# Mutating an antibody against NADPH-dependent 7-cyano-7-deazaguanine reductase

The target was NADPH-dependent 7-cyano-7-deazaguanine reductase: MVNFSMRYGEKAVKKVKLEIWDNPYPERDYEINISFPEFTCLCPRSGYPDFATINIVYVPDKKIAELKSLKLYFNSFRDVHVSHEEATNKIYSELKKKLSPRSLEVIGDFNPRGNVKTVVRVNSKMGE

The starting antibody Fv, with heavy (HC) and light (LC) chains each numbered sequentially: VH: QVQLVQSGAEVKKPGSSVKVSCKASGGSFLKVLIHWVRQAPGQGLEYLGYIFPKTDIANYNEKFKGRVTITADKSTSTAYMELSSLRSEDTAVYYCARQDLDGGEGAFQYWGQGTMVTVSS VL: DVVMTQSPLSLPVTLGQPASISCRSSQSLLDSNGINYLYWFQQRPGQSPRRLIYKASNRDSGVPDRFSGSGSGTDFTLKISRVEAEDVGVYYCMQDLFMPPTFGQGTKLEIK

The predicted pose of the binder on its target:
């Protein structure tokens, strides 16, 4: 557990919290679209890197995410063994918890593995 | 042309450390994994771990966790493997091997020439 | 760890005759996409290993067509249709589906 997270940006990654700012226009519904094309995690079975684009669309209520801290949050997955489904759902749950948005969608658009393309989509409408 | 050139042979005492280098040429150092594998004299092959230089993430065989450190220097296209707390059973030829991530062909496409590490008292 | 078991461990063969090497894994190497993560390597005396076959049955570039791989799941075979003098060496199977990658014990091919 301790070996490579201590050597690979440990203090920056482990101590970074998702920074939340006030929504400057809480009386208006608007979408924030964020694409993070260099998402990486580790395959639980092989231990090799999995690659994805993470797409987030949300309508903020009172809070918005600060983009640098969000980037660091995604980078914290680089040494985490996690399935495509688990990674996407963890991101959704964290953003829902921290932002309490009016709507939220997270798409894990994973690069093909073998001949199979996996896209994982989680949103607040599917949870109804 | 893909090449992996490793540092020269080493003789070490028990309890010391060794650091072996693997210089990669031919192709992008950021689109590969560099693996490390060893072979004790007259024995088979044993996996140590890999580095992904683009992200600087390394992953290790659990058997060696805590004793092996794998790193990369992007500016010189060189990977390093350091093995600490050496024992006589660590005497082996140490190989680096390259896996191209673009090709879909899988691991260990290209191998270095090997580095003999001898641990003796 | 996945255990890879090769047989035979020693394989003396007459020049021009076929050779066959078996590899068995303790777990299935077939993924949900129908890909077998099984690889074959040749190590000539005094040389680094060389990959011959990737994903069970695909020959690497530059590997003679007398080499072929077959099998699925837990049982795999490397065949050499007609052994040549240059084929002397040790052959290893390897799985790469489960961390860590693991190798068979090796099969030493010799000319009688």
């Amino acid at each position: 557990m301790v070996n490579f997270s201590m050597r690979y940006g440990e203090k920056a990654v482990k101590k970074v919290k998702l920074e939340i700012w006030d929504n400057p226009y809480p009386e208006r519904d608007y979408e924030i679209n964020i694409s993070f094309p260099e998402f990486t995690c580790l395959c639980p079975r092989s231990g090799y890197p999995d690659f994805a684009t993470i797409n987030i669309v949300y309508v903020p209520d009172k809070k918005i995410a600060e983009l640098k801290s969000l980037k660091l949050y995604f980078n914290s997955f680089r040494d985490v063994h996690v399935s495509h489904e688990e990674a996407t759902n963890k991101i959704y749950s964290e953003l829902k918890k921290k932002l309490s948005p009016r709507s939220l969608e997270v798409i894990g658009d994973f690069n093909p593995r073998g001949n199979v393309k996996t896209v994982v989509r989680v949103n607040s409408k599917m949870g109804e | 042309q893909v090449q992996l050139v490793q540092s020269g042979a080493e003789v070490k005492k028990p309890g010391s450390s060794v650091k072996v280098s693997c210089k990669a040429s031919g192709g992008s150092f950021l689109k590969v994994l560099i693996h490390w594998v060893r072979q004790a004299p007259g024995q088979g092959l044993e996996y140590l771990g890999y580095i992904f230089p683009k992200t600087d993430i390394a992953n290790y065989n659990e058997k060696f966790k805590g004793r092996v450190t794998i790193t990369a220097d992007k500016s010189t296209s060189t990977a390093y493997m350091e093995l600490s707390s050496l024992r006589s059973e660590d005497t082996a030829v140490y190989y680096c091997a390259r896996q191209d991530l673009d090709g879909g062909e899988g691991a260990f496409q290209y191998w270095g020439q090997g580095t003999m590490v001898t641990v003796s008292s | 760890d996945v255990v890879m078991t090769q047989s035979p461990l020693s394989l003396p063969v007459t020049l021009g005759q076929p050779a066959s090497i078996s590899c068995r894994s303790s777990q299935s190497l077939l993924d949900s996409n129908g890909i077998n993560y099984l690889y074959w390597f040749q190590q000539r005396p005094g040389q680094s290993p060389r990959r011959l076959i990737y994903k069970a049955s695909n020959r690497d570039s530059g590997v003679p067509d007398r080499f072929s791989g077959s099998g699925s799941g837990t049982d795999f075979t490397l065949k050499i249709s007609r052994v040549e003098a240059e084929d002397v060496g040790v052959y290893y199977c390897m799985q790469d589906l489960f961390m860590p990658p693991t190798f068979g014990q090796g099969t030493k091919l010799e000319i009688k």

All structures and binding outcomes here were computed, not measured.

## Valine in place of HC Thr55

With valine in place of HC Thr55, the predicted interface was less stable. This CDR-H2 threonine had rested against target Arg78, and the mutant could not be placed reliably. Valine is similar in size but lacks a hydroxyl, so polarity may have mattered.

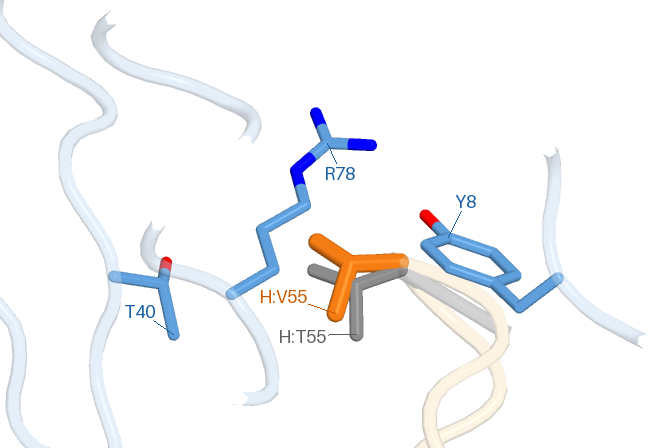
Valine (orange) in place of HC Thr55 (gray), overlaid on the parent's pose, with target Tyr8, Thr40 and Arg78 in blue. Here and below, any dashes link polar atoms that lie close in one sampled model; only those that persist from model to model count as bonds in the text.

## Isoleucine in place of HC Ala58

The mutant with isoleucine in place of HC Ala58 performed worse than the parent in the predictions. This CDR-H2 alanine had no consistent target contact, and the mutant's position was uncertain, so the contacts did not explain the loss.

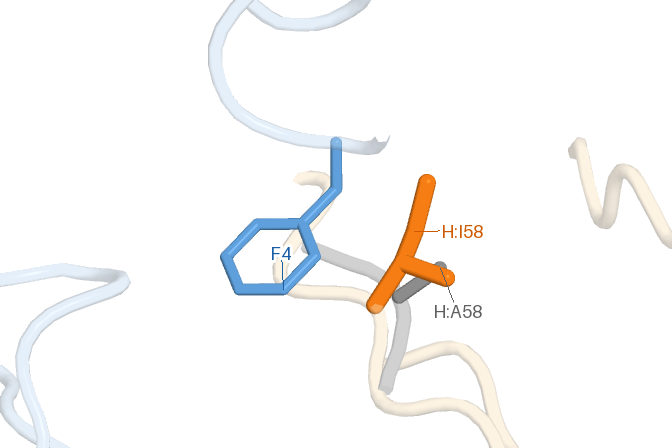
Isoleucine in place of HC Ala58, overlaid on the parent's pose, with target Phe4.

## Tyrosine in place of HC Leu101, glutamine in place of LC Asn33

Tyrosine in place of HC Leu101, together with glutamine in place of LC Asn33, seemed to weaken predicted binding. The CDR-H3 leucine had lain against target Phe51, while the CDR-L1 asparagine touched target Val116 and hydrogen-bonded to the backbone of target Arg113. No dependable pose emerged. Both mutations added bulk, and either could have been responsible.

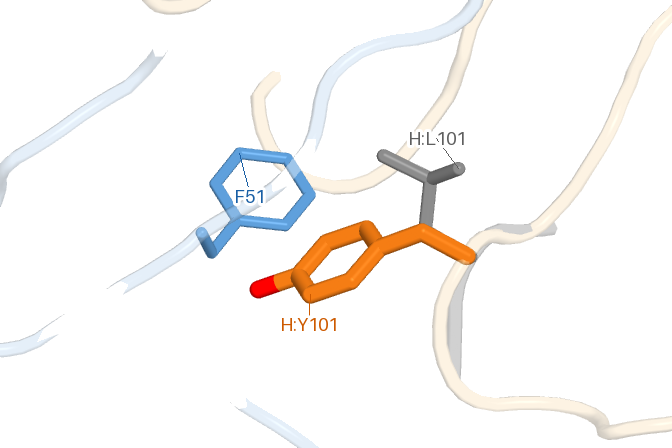
Tyrosine in place of HC Leu101, overlaid on the parent's pose, with target Phe51.

## Threonine in place of HC Asn59

With threonine in place of HC Asn59, the modelled interface was about as stable as before, and the parent was kept. The CDR-H2 asparagine had hydrogen-bonded to the backbone of target Gly47, which the shorter threonine only grazed. LC Asn33 also lost its bond to target Arg113, suggesting that neither bond was essential.

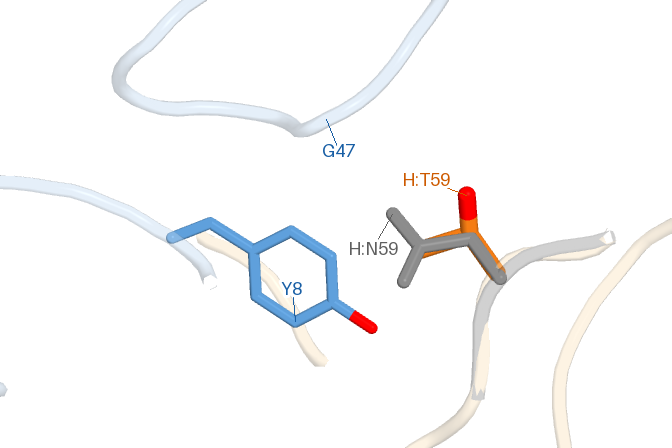
Threonine in place of HC Asn59, with the parent overlaid on the new pose, beside target Tyr8 and Gly47.

## Valine in place of LC Asp96

The mutant carrying valine in place of LC Asp96 was predicted to perform worse than the parent. The CDR-L3 aspartate had pressed against target Tyr48 and hydrogen-bonded to it. Valine's side chain cannot form that bond, which may be why no convincing pose was found.

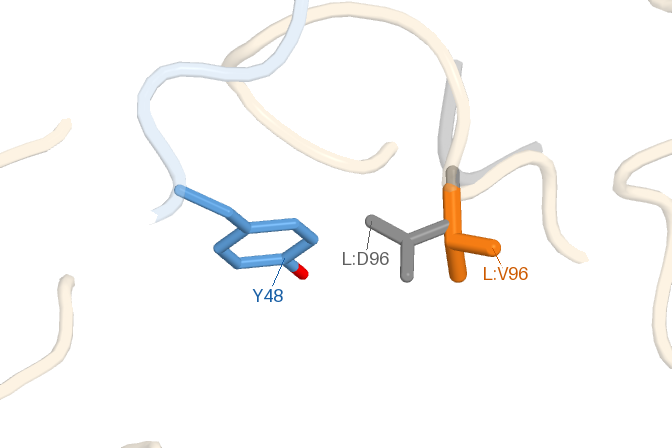
Valine in place of LC Asp96, overlaid on the parent's pose, with target Tyr48.

## Glycine in place of LC Asn33

Glycine in place of LC Asn33 appeared to strengthen predicted binding greatly, and this mutant became the parent. The asparagine's bond to the backbone of target Arg113 disappeared, and glycine only brushed target Gly114, Asn115 and Val116. The antibody also shifted on the target. Removing the side chain may have let CDR-L1 settle more comfortably beside this target loop, although the local contacts alone did not explain so large a gain.

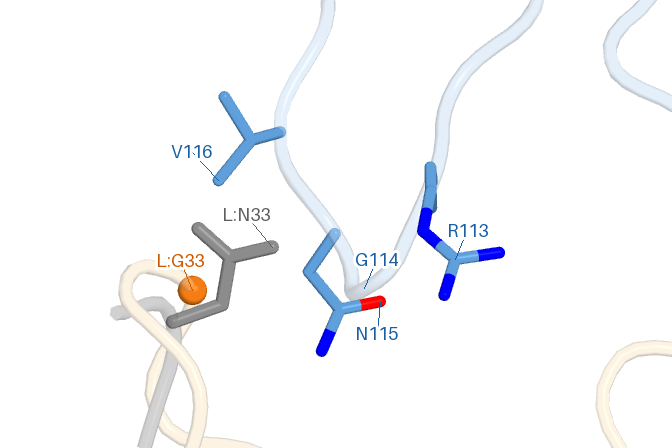
Glycine in place of LC Asn33, with target Arg113, Gly114, Asn115 and Val116.

## Valine in place of HC Ile57

With valine in place of HC Ile57, the computed interface was more stable, and the mutation was carried forward. Valine kept this CDR-H2 position's contacts with target Arg78 and Asp79, while LC Ile35 gained contact with target Asn115. Trimming a carbon while keeping a branched, nonpolar shape perhaps eased the overall fit.

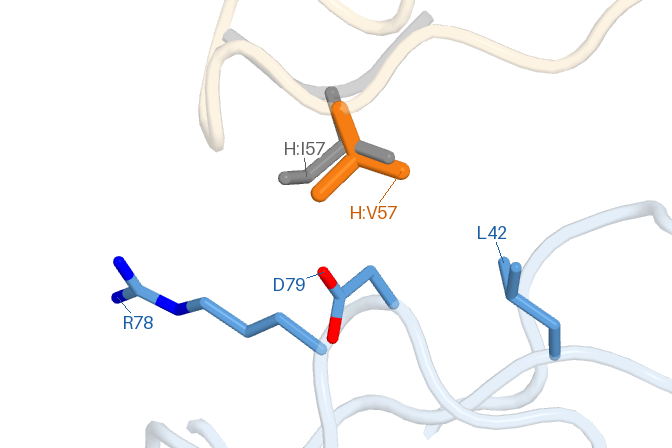
Valine in place of HC Ile57, with target Leu42, Arg78 and Asp79.

## Tyrosine in place of HC Asn59

The mutant with tyrosine in place of HC Asn59 fared far worse than the parent in the predictions. Asparagine had bonded to the backbone of target Gly47, whereas the mutant had no reliable placement. Since threonine had given up that bond without evident cost, the ring's bulk was the likelier problem.

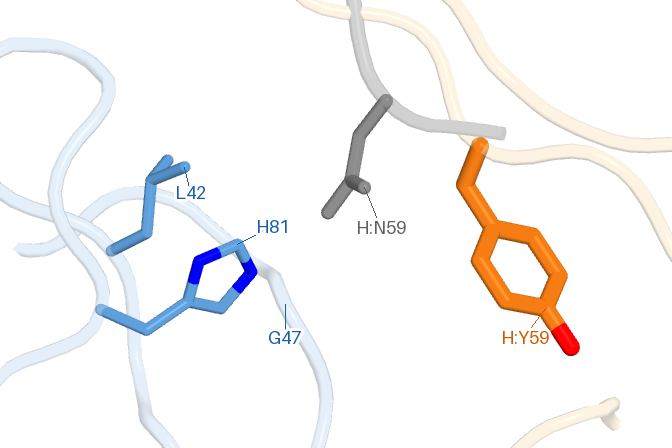
Tyrosine in place of HC Asn59, with target Leu42, Gly47 and His81.

## Isoleucine in place of HC Phe52

Isoleucine in place of HC Phe52 seemed to weaken predicted binding sharply. The CDR-H2 phenylalanine had nestled against target Pro49 and Phe51, and without it the pose became uncertain. Flat aromatic rings pair well with proline and with other rings, so hydrophobicity alone was probably not enough.

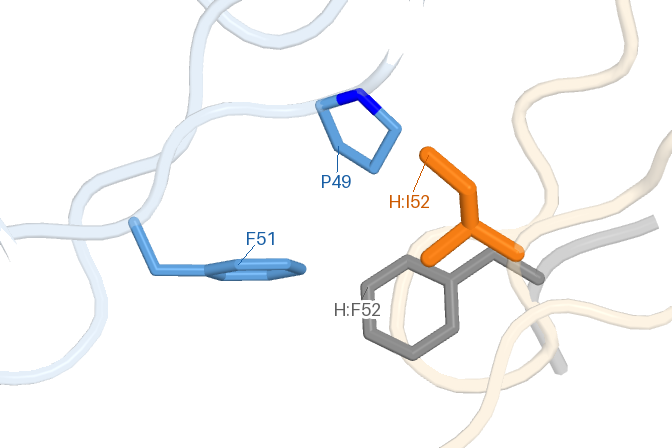
Isoleucine in place of HC Phe52, with target Pro49 and Phe51.

## Phenylalanine in place of HC His35

With phenylalanine in place of HC His35, the predicted interface was less stable. This CDR-H1 position still met target Tyr48, but HC Leu33 lost its contact with that tyrosine, and HC Asn59 lost its bond to target Gly47. The larger, nonpolar ring may have disturbed its neighbours' fit.

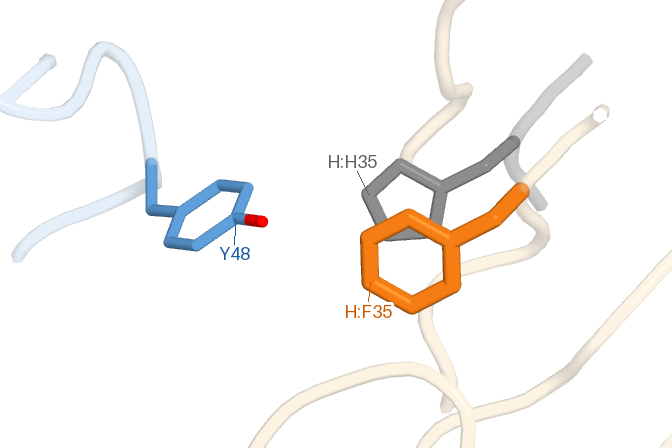
Phenylalanine in place of HC His35, with target Tyr48.

## Tyrosine in place of LC Phe98

The mutant with tyrosine in place of LC Phe98 was predicted to perform on par with the parent and was not kept. Either ring at this CDR-L3 position leaned on target Arg45, so the added hydroxyl apparently contributed little.

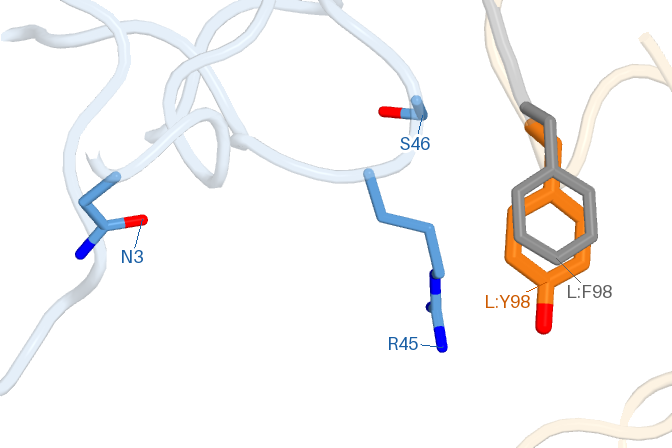
Tyrosine in place of LC Phe98, with target Asn3, Arg45 and Ser46.

## Proline in place of HC Phe52

With proline in place of HC Phe52, the antibody was expected to bind far less strongly than the parent. The ring that had met target Pro49 and Phe51 was again gone, and no trustworthy pose remained. Proline may also have strained the backbone, but the missing aromatic ring was what it shared with isoleucine.

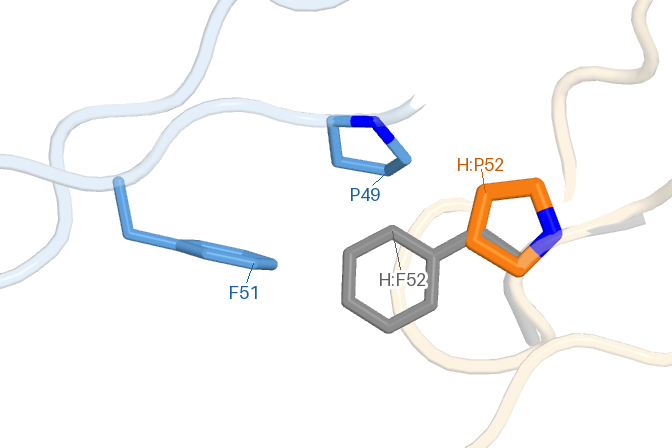
Proline in place of HC Phe52, overlaid on the parent's pose, with target Pro49 and Phe51.

## Tyrosine in place of HC Thr55, histidine in place of LC Leu97

With tyrosine in place of HC Thr55 and histidine in place of LC Leu97, the modelled interface was more stable, and both mutations joined the parent. Tyrosine kept threonine's contact with target Arg78, while its longer reach added packing against target Thr40 and a hydrogen bond to target Glu38.

In CDR-L3, leucine had touched target Arg45 and shared a backbone-to-backbone hydrogen bond with target Ser46. Histidine gave up that bond but stayed against Arg45, hydrogen-bonding to it through both backbone and side chain. Each new residue combined a ring with polar groups, but neither mutation was tested alone, so the credit could not be divided.

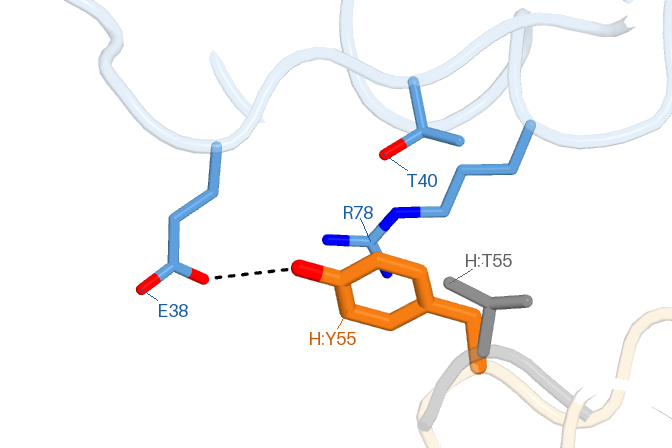
Tyrosine in place of HC Thr55, with target Glu38, Thr40 and Arg78.

## Valine in place of HC Tyr50

The mutant with valine in place of HC Tyr50 performed far worse than the parent in the predictions. This CDR-H2 tyrosine had sat against target Tyr48 and hydrogen-bonded to the backbone of target Gly47. Valine has neither the reach nor the hydroxyl, which probably explained why the mutant could not be positioned with confidence.

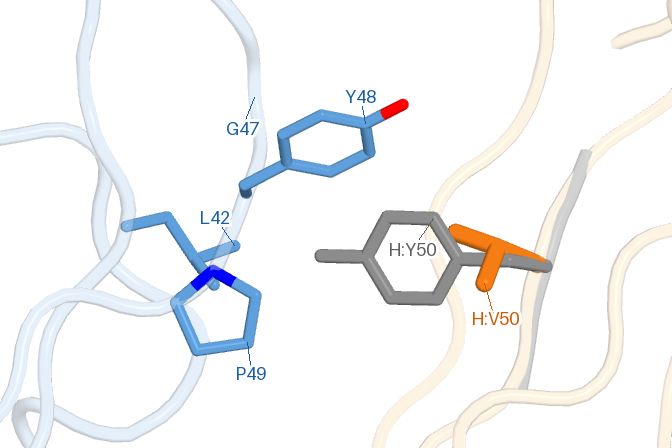
Valine in place of HC Tyr50, overlaid on the parent's pose, with target Leu42, Gly47, Tyr48 and Pro49.

## Arginine in place of HC Tyr55

Arginine in place of HC Tyr55 appeared to weaken predicted binding. Its side chain hydrogen-bonded to target Thr40, Asn75 and the backbone of Glu38, and its own backbone bonded to target Arg78. However, tyrosine's packing against Thr40 and Arg78 was lost, as was its bond to the Glu38 side chain. Polar contacts from a flexible residue apparently did not make up for them.

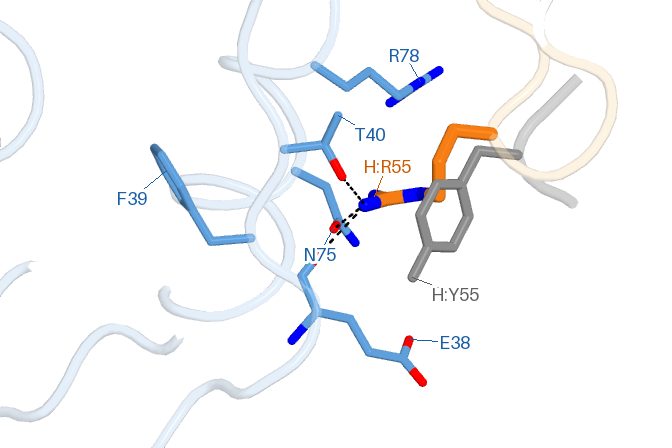
Arginine in place of HC Tyr55, with target Glu38, Phe39, Thr40, Asn75 and Arg78.

## Lysine in place of LC Tyr37

With lysine in place of LC Tyr37, the computed interface was about as stable as before, so the parent stayed. The CDR-L1 tyrosine had only skimmed target Arg113 and Gly114, and lysine made no lasting contact. The pose shifted: HC Gln99 gained contact with target Tyr48 as HC Tyr50 lost it, and the LC His97 backbone lost its bond to target Arg45. These changes may have roughly cancelled.

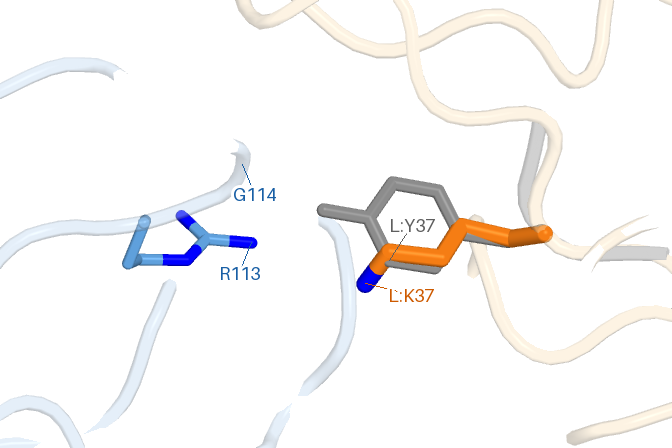
Lysine in place of LC Tyr37, with target Arg113 and Gly114.

## Proline in place of LC Met99

The mutant with proline in place of LC Met99 was predicted to perform far worse than the parent. The CDR-L3 methionine had touched target Ser46 and formed a backbone-to-backbone hydrogen bond with target Arg45. Proline contacted target Arg7, Tyr8, Arg45 and Ser46, its backbone bonded to Arg7, and HC Tyr50 gained packing against target Gly47. Yet the bond to Arg45 vanished, along with that from HC Asn59 to Gly47. Proline's rigidity and missing backbone NH plausibly outweighed the added contacts.

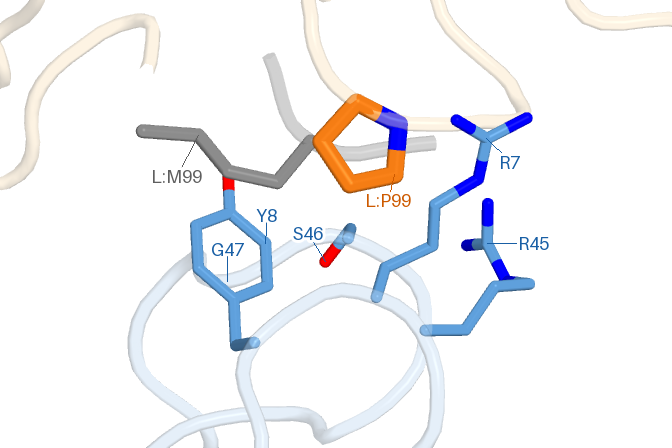
Proline in place of LC Met99, with target Arg7, Tyr8, Arg45, Ser46 and Gly47.

## The final design and what the target wanted

The best design carried glycine in place of LC Asn33, valine in place of HC Ile57, tyrosine in place of HC Thr55 and histidine in place of LC Leu97: VH: QVQLVQSGAEVKKPGSSVKVSCKASGGSFLKVLIHWVRQAPGQGLEYLGYIFPKYDVANYNEKFKGRVTITADKSTSTAYMELSSLRSEDTAVYYCARQDLDGGEGAFQYWGQGTMVTVSS VL: DVVMTQSPLSLPVTLGQPASISCRSSQSLLDSGGINYLYWFQQRPGQSPRRLIYKASNRDSGVPDRFSGSGSGTDFTLKISRVEAEDVGVYYCMQDHFMPPTFGQGTKLEIK

It was predicted to perform far better than the starting antibody, with moderate confidence in the modelled interface.

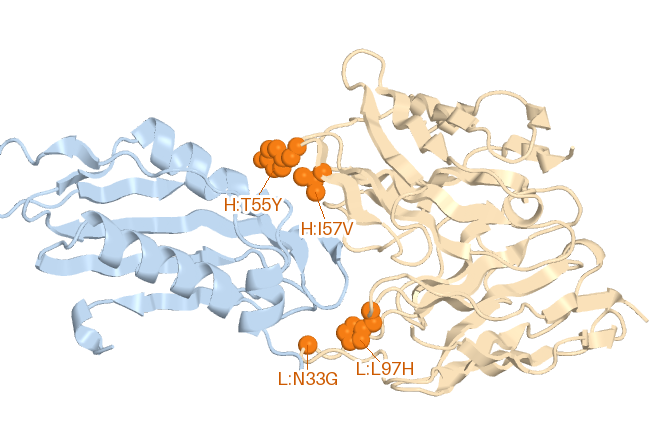
The final complex, with the target in pale blue, the antibody in pale orange and the mutated side chains as orange spheres.

The predictions favored a binder built around target Gly47, Tyr48, Pro49 and Phe51. That meant aromatic rings at HC Tyr50 and HC Phe52, with HC His35 and LC Asp96 as polar partners for target Tyr48. HC Leu33 and HC Leu101 added nonpolar contact, though neither was tested alone. Beside target Arg45, the predictions favored an available backbone NH at LC position 99 and accepted phenylalanine or tyrosine at LC position 98.

Around that core, they favored small residues, LC Gly33 and HC Val57, and the polar rings of HC Tyr55 and LC His97 as a pair. The main things to avoid were removing the core aromatics, putting a bulky ring at HC position 59 and introducing proline at LC position 99. Extra contacts alone did not reliably improve predicted binding.